Client: This site on a grass dirigent protein mixes greasy patches, scattered charges and loops with exposed backbone. How can a nanobody cover the nonpolar parts while satisfying the polar ones?

The target sequence is: MHLHQFPALPGVPNRNEYGVINSTEPIGFGQMYVHDWFLTTGSNANENVVGRLQGFHLQAGQTTTSWYMAHTMVFSDGSFAGSTIEVFGLFGVKPNGQWSITGGTGTFASAHGTIKFTNSQSSTATDDIRELDIHVFHTPEAVV

The starting nanobody is: EVQLVESGGGLVQAGGSLRLSCVASGITIEYHKMAWYRQPPGNERDWVATIDGDRTFYADSVKGRFTVSRDNAKNTLYLQMNSLEPEDTATYYCWDFLFRIWGQGTLVTVSS

Co-folded model of the target and the binder:
């Protein structure tokens, strides 16, 4: 699965994130963006959208860059449509990393797990494509 | 203080060459996706070149003439500009995608 981030650029249209807090602190500590990043099965941004990561990222590092990511993965197509996964984690100075799955709704009730992300070779000069390796687990409740 | 400082601009004859530098201070630019933009007199900023890891990207108007590179040991981004044309006259800015900051710019003037 592929995530499409279109970074906010001053004066550039059609970005899928927006700066809501501008910071004057060293390295931008406290700077915050809201985002609505879309998901496709393959790496092409023109493919059908299968979900979204909606939330915010906050620069929470005082000495090195550490973007705190908090977003809900919302599925819009297929057997998971209308279900969500709750995702938290960091994006630092390196392009690769992982996020934690801490819950979900619908099909993913009681979910936990991890998402590994890597920079895709399909990233462009202005846009970031990230490959997501999603490992989600959940346990159905027993009805007695 | 966190900043990007461009230098190396100046007056050059058409067909000439310049190398621009963007020195980062207060931050480390290794791993960062970074770009050069330029603002011609009386116009908006236009994208020129991007470096992302080992990959480089160029606007069609500069492809084959300009080369973007980075020296991590010197914390510096470069733009080598060859075969300069009067249309390359602009203030050149560097941009860091991770920190979302611009430099102050360096003026390049290409005379005929």

Consultant: That takes matching both shape and hydrogen bonds. Every structure and binding effect here is computed, not measured. Numbering is sequential along each chain, with no antibody scheme. Each round changes the binder and is compared with the parent, the best design so far.

Client: If I introduce Thr50Ile in CDR2, what happens to binding?

Consultant: Predicted binding decreases. Isoleucine still touches target Ala125 but lacks the hydroxyl that hydrogen-bonds to its backbone. Binder Lys33 picks up that backbone while releasing target Asp127, apparently an inadequate trade.

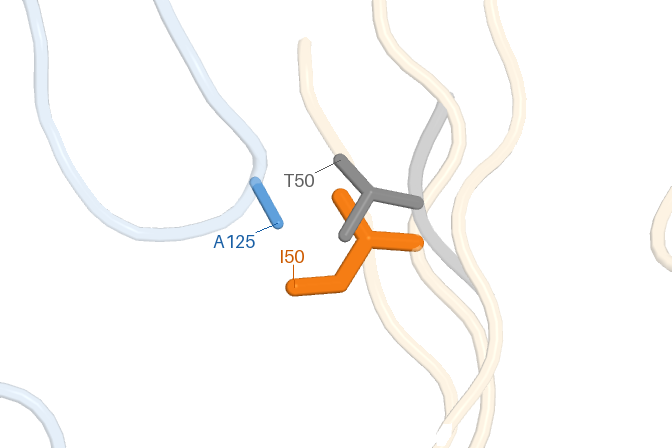
Thr50Ile beside target Ala125, with the old side chain gray, the new orange and target residues blue. Each close-up shows one of several predicted models, with close polar atoms joined by dashes; the text follows the consensus of the predictions, so the two can differ.

Client: Does Asp52Ser + Phe97Tyr + Leu98Tyr strengthen binding?

Consultant: No, predicted binding weakens, and no reliable pose emerges. In the parent, CDR3's Leu98 sits against target Thr65, Phe91 and Val93. Tyrosine might crowd them, but the cause is unresolved.

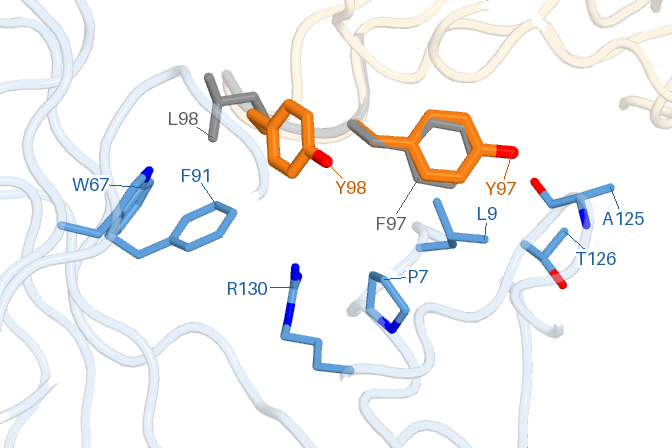
Leu98Tyr and Phe97Tyr overlaid on the parent's pose, near target Leu9, Phe91 and Thr126.

Client: Should Leu98Ser be considered a gain-of-binding variant?

Consultant: Yes, it gains predicted binding and becomes the parent. Serine gives up leucine's packing and only grazes target Trp67. However, binder Tyr31 reaches target Val93, Trp95 reaches target Pro10, and Phe99's backbone bonds to target Tyr33. The smaller residue may let these particular neighbors settle.

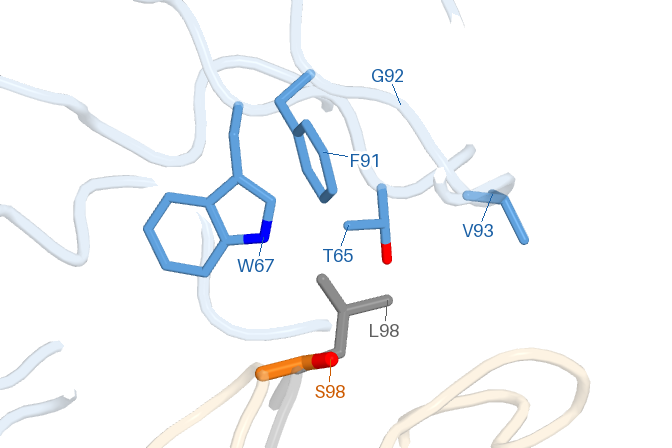
Leu98Ser near target Thr65, Trp67, Phe91 and Val93.

Client: What happens with Gly26Val + Phe99Ile + Arg100Tyr?

Consultant: Modelled binding increases, and all three carry forward. CDR1's Val26 packs against target Ile27, while Ile99 keeps only target Thr65. Tyr100 replaces arginine's salt bridge to target Glu17 with a hydrogen bond, still bonds to His57, and lies against Tyr33 and Trp67. A hydroxyl-tipped ring plausibly suits this polar, aromatic patch, though the credit is shared.

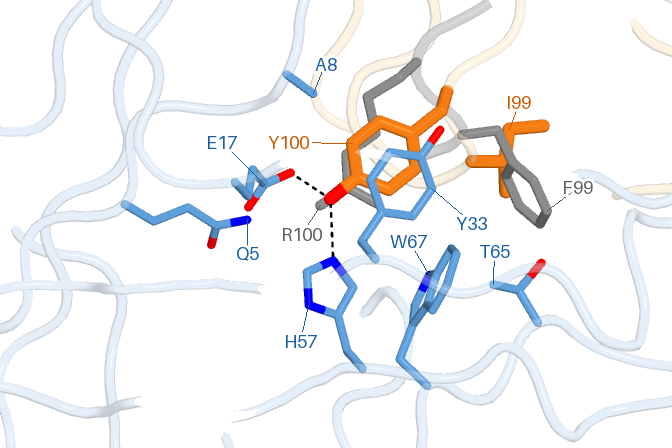
Arg100Tyr and Phe99Ile among target Glu17, Tyr33, His57, Thr65 and Trp67.

Client: Does Tyr31Asn + Lys33Arg + Asp52Pro + Tyr100Gln tighten binding?

Consultant: No, predicted binding is far weaker, with no dependable pose. Two contacting rings disappear, and arginine may not reproduce binder Lys33's bonds to target Asp128 and the backbone of Thr124 and Asp127.

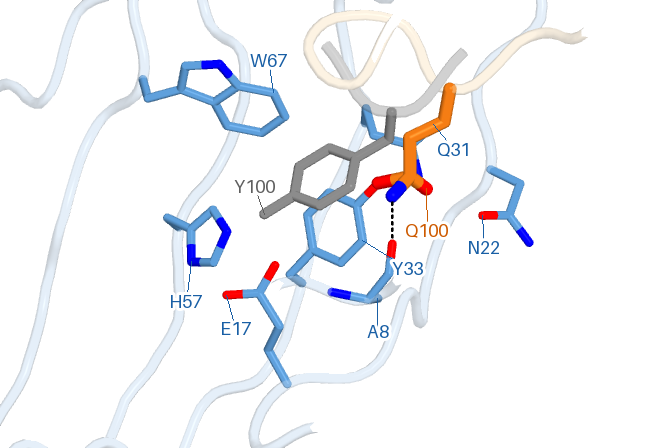
Tyr100Gln near target Glu17, Tyr33, His57 and Trp67.

Client: Is Val26Trp + Thr50Met + Arg55Gln a gain?

Consultant: No, it loses heavily in the prediction, and its placement is uncertain. Binder Thr50 and Arg55 normally hydrogen-bond to target backbone at Ala125, Gln121 and Ser123. Methionine lacks the hydroxyl and glutamine has less reach, which may loosen that loop.

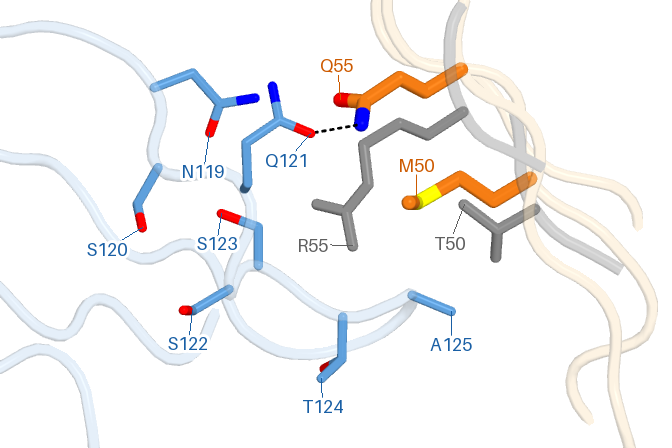
Arg55Gln and Thr50Met along target Gln121 to Ala125.

Client: Suppose I introduce His32Met + Asp52Thr + Trp95Tyr?

Consultant: Computed binding decreases. Met32 and Tyr95 preserve contact with target Val93 and Leu9, respectively. Thr52 removes a like charge near target Asp128 but loses aspartate's hydrogen bond to target Asn119, possibly the more valuable interaction.

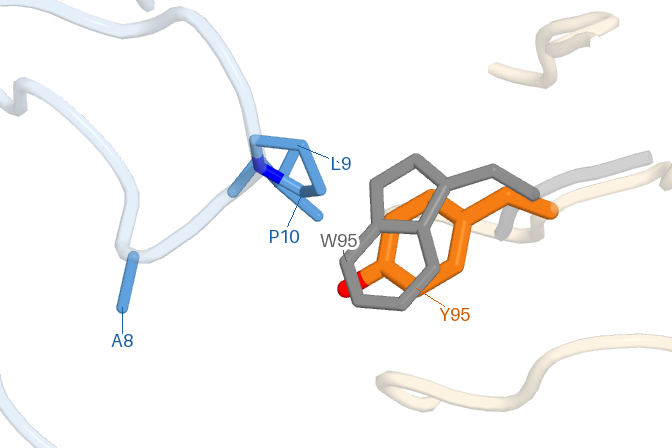
Trp95Tyr beside target Ala8, Leu9 and Pro10.

Client: Does Glu30Arg + Phe57Ile + Phe97Met strengthen binding?

Consultant: No, predicted binding gets much weaker. Arg30 finds no steady partner, Ile57 loses target Ala125, and Met97 loses target Pro7 and Leu9. Binder Thr50's hydrogen bond also goes. Broad rings probably cover these loops better.

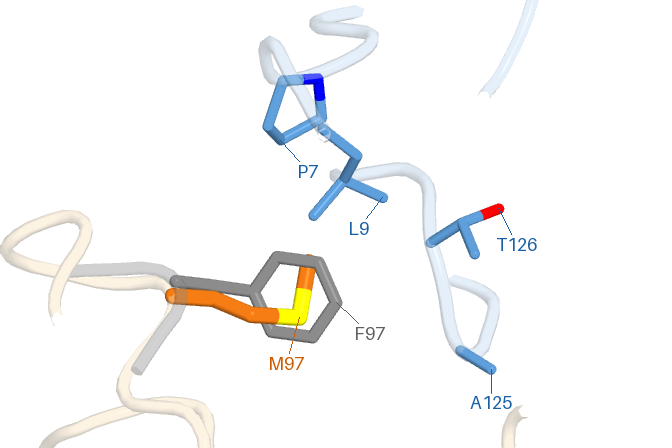
Phe97Met near target Pro7, Leu9 and Thr126.

Client: Would Phe57Leu + Phe97Ile + Ile99Lys count as a gain?

Consultant: No, it shows a large predicted loss, without a trustworthy pose. The same two rings go, and a charge replaces the isoleucine touching target Thr65. Either could contribute.

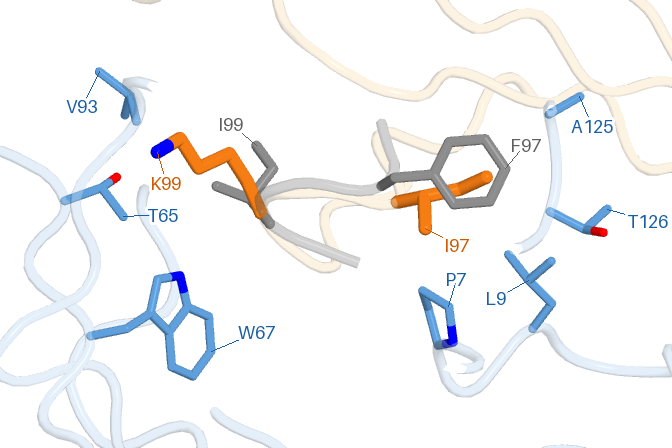
Ile99Lys and Phe97Ile near target Pro7, Leu9 and Thr65.

Client: What does Ile27Asn + Phe57Asn + Trp95Leu + Tyr100Asn do?

Consultant: Expected binding drops sharply, and the model cannot place the binder confidently. Smaller or more polar side chains likely strip away packing against target Ile27, Ala125, Leu9 and Trp67.

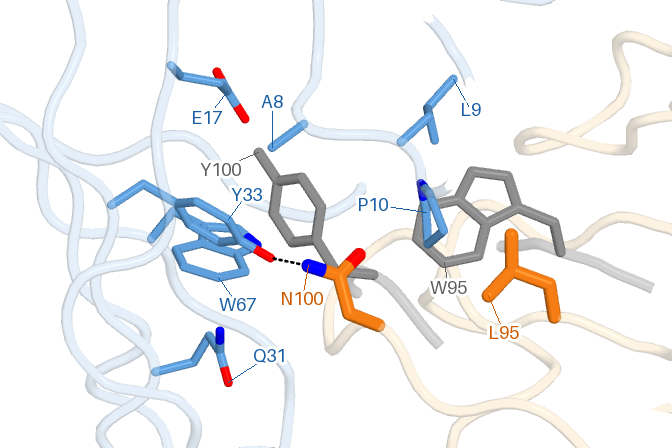
Tyr100Asn and Trp95Leu near target Leu9, Glu17, Tyr33 and Trp67.

Client: Does Ile27Phe + Phe97Tyr + Ser98Leu + Ile99Asn strengthen binding?

Consultant: Yes, predicted binding strengthens, making this the parent. Phe27 keeps contact with target Ile27. Tyr97 loses target Leu9 but bonds to Ala125's backbone. Leu98 regains target Thr65, Phe91 and Val93, keeping serine's backbone bond to Trp67. Asn99 hydrogen-bonds to target Thr65 and, through its backbone, Gln31. No change is isolated, but leucine's return suggests that the preference at 98 depends on its neighbors.

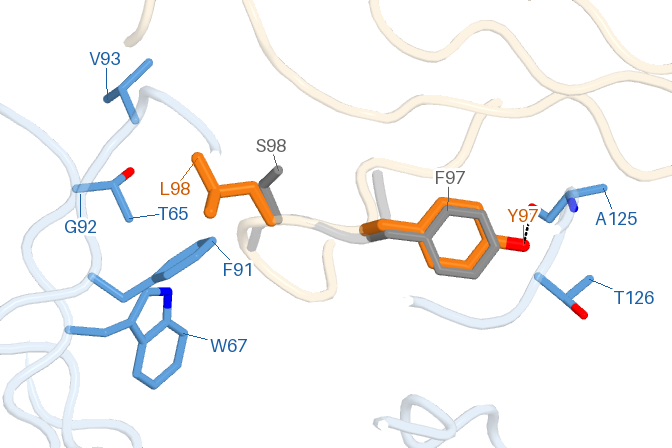
Phe97Tyr and Ser98Leu near target Trp67, Phe91, Val93 and Ala125.

Client: Is Lys33Trp + Arg55Asn + Phe57Val + Leu98Ser a gain-of-binding variant?

Consultant: No, predicted binding falls steeply, with no convincing pose. Three changes replace residues holding the target's Gln121 to Asp128 loop, and tryptophan cannot form lysine's salt bridge. That could overwhelm any effect of serine.

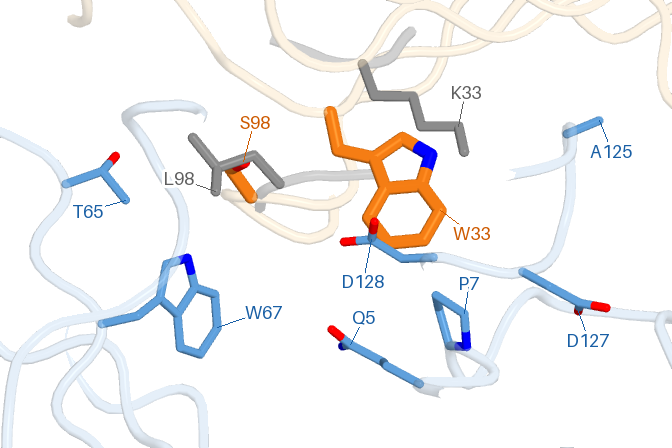
Lys33Trp and Leu98Ser near target Trp67, Ala125 and Asp128.

Client: And if I introduce Tyr31Met + Thr50Leu + Phe57Met + Tyr100Leu?

Consultant: Modelled binding decreases greatly. Met31 shifts from target Val93 and Lys94 to Pro95, while Leu50 and Met57 merely brush the target. Leu100 keeps only target Tyr33, losing both hydrogen bonds. Greasiness alone seems insufficient.

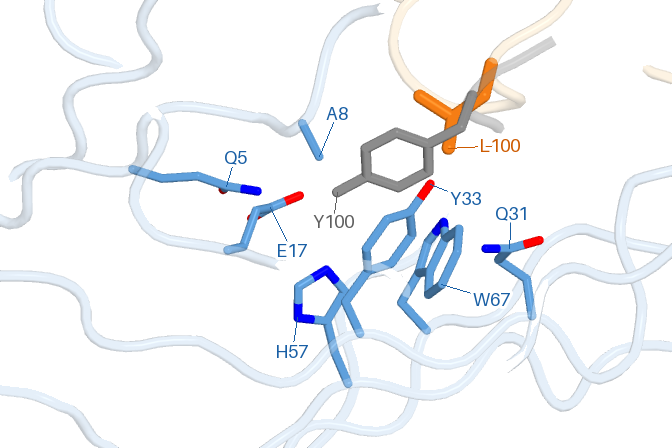
Tyr100Leu among target Glu17, Tyr33, His57 and Trp67.

Client: Does Tyr31Ser + Asp52Leu + Tyr97Phe + Leu98Gly improve binding?

Consultant: No, it is predicted to be far weaker. Ser31 and Gly98 surrender packing around target Val93, though glycine keeps the backbone bond to Trp67. Leu52 and Phe97 cannot hydrogen-bond to target Asn119 and Ala125. The losses probably add up.

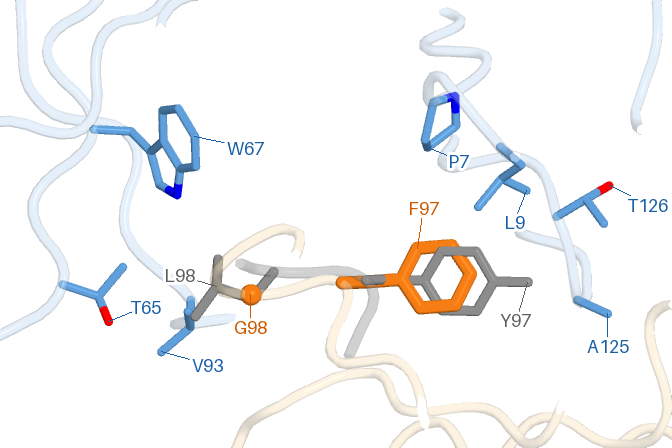
Tyr97Phe and Leu98Gly near target Pro7, Trp67, Val93 and Ala125.

Client: Should Val26Gly + Phe27Ile + Tyr97Phe + Tyr100Arg be considered a gain?

Consultant: No, it loses predicted binding. Near CDR1, binder Gln3 drops its bond to target Ile27's backbone. Phe97 holds only target Thr126. Arg100 restores the salt bridge to target Glu17 but misses Trp67, so charge pairing apparently cannot offset the combined losses.

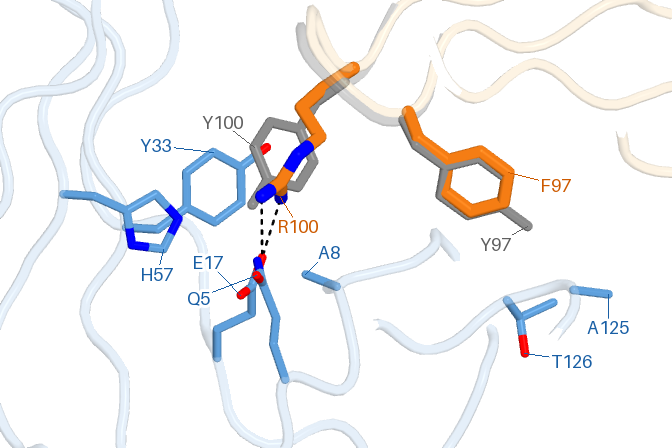
Tyr100Arg and Tyr97Phe near target Glu17, Tyr33, His57 and Thr126.

Client: What happens with Tyr31Asp + Thr50Ile + Tyr97Trp + Tyr100Met?

Consultant: Computed binding decreases substantially. Asp31 forms a salt bridge with target Lys94, and Trp97 covers target Pro7, Leu9 and Thr126. Yet positions 50, 97 and 100 lose their hydrogen bonds, as does binder Lys33 to the target backbone, likely outweighing those additions.

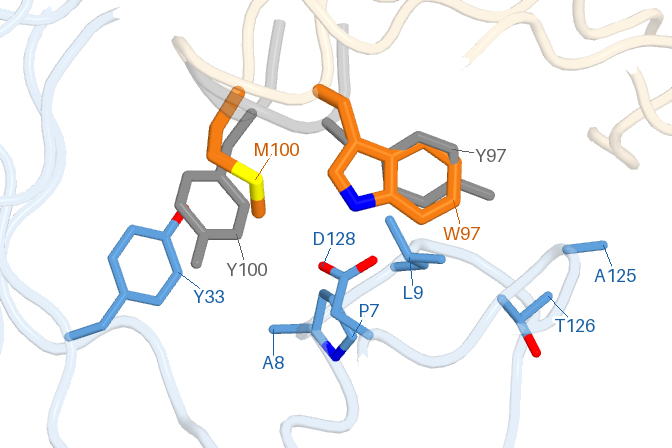
Tyr100Met and Tyr97Trp near target Pro7, Leu9, Tyr33 and Thr126.

Client: Which design is best overall?

Consultant: The round 11 design, carrying Gly26Val + Ile27Phe + Phe97Tyr + Phe99Asn + Arg100Tyr. Its predicted binding is far better than the start's, with a confidently modelled interface.

Its sequence is: EVQLVESGGGLVQAGGSLRLSCVASVFTIEYHKMAWYRQPPGNERDWVATIDGDRTFYADSVKGRFTVSRDNAKNTLYLQMNSLEPEDTATYYCWDYLNYIWGQGTLVTVSS

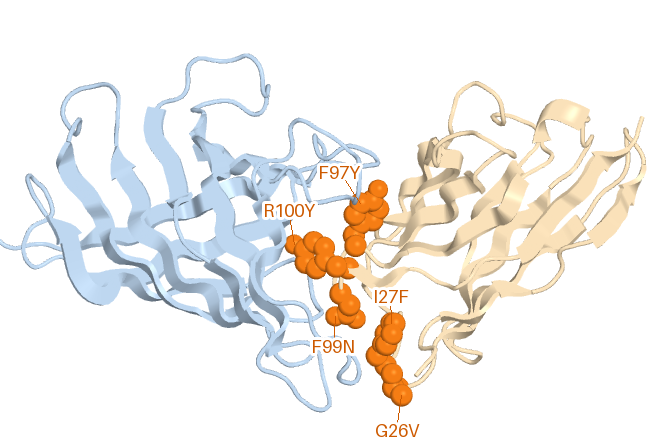
The final complex, target pale blue and binder pale orange, with side chains differing from the start as orange spheres.

Client: So what does this target want?

Consultant: The predictions favor holding its Gln121 to Asp128 loop with hydrogen-bond donors at binder Lys33, Thr50 and Arg55, a ring at 57, and Asp52 reaching target Asn119. In CDR3, they favor tyrosines at 97 and 100, which combine packing with hydrogen bonds, beside Trp95, nonpolar Leu98 and polar Asn99. In CDR1, Phe27 and Tyr31 cover target Ile27 and Val93.

They disfavor swapping bonding groups for purely greasy ones, replacing the rings at 57, 97 and 100 with nonaromatic chains, and trading packing for a salt bridge. Most of these preferences come from grouped changes, and position 98 shows how much context can matter.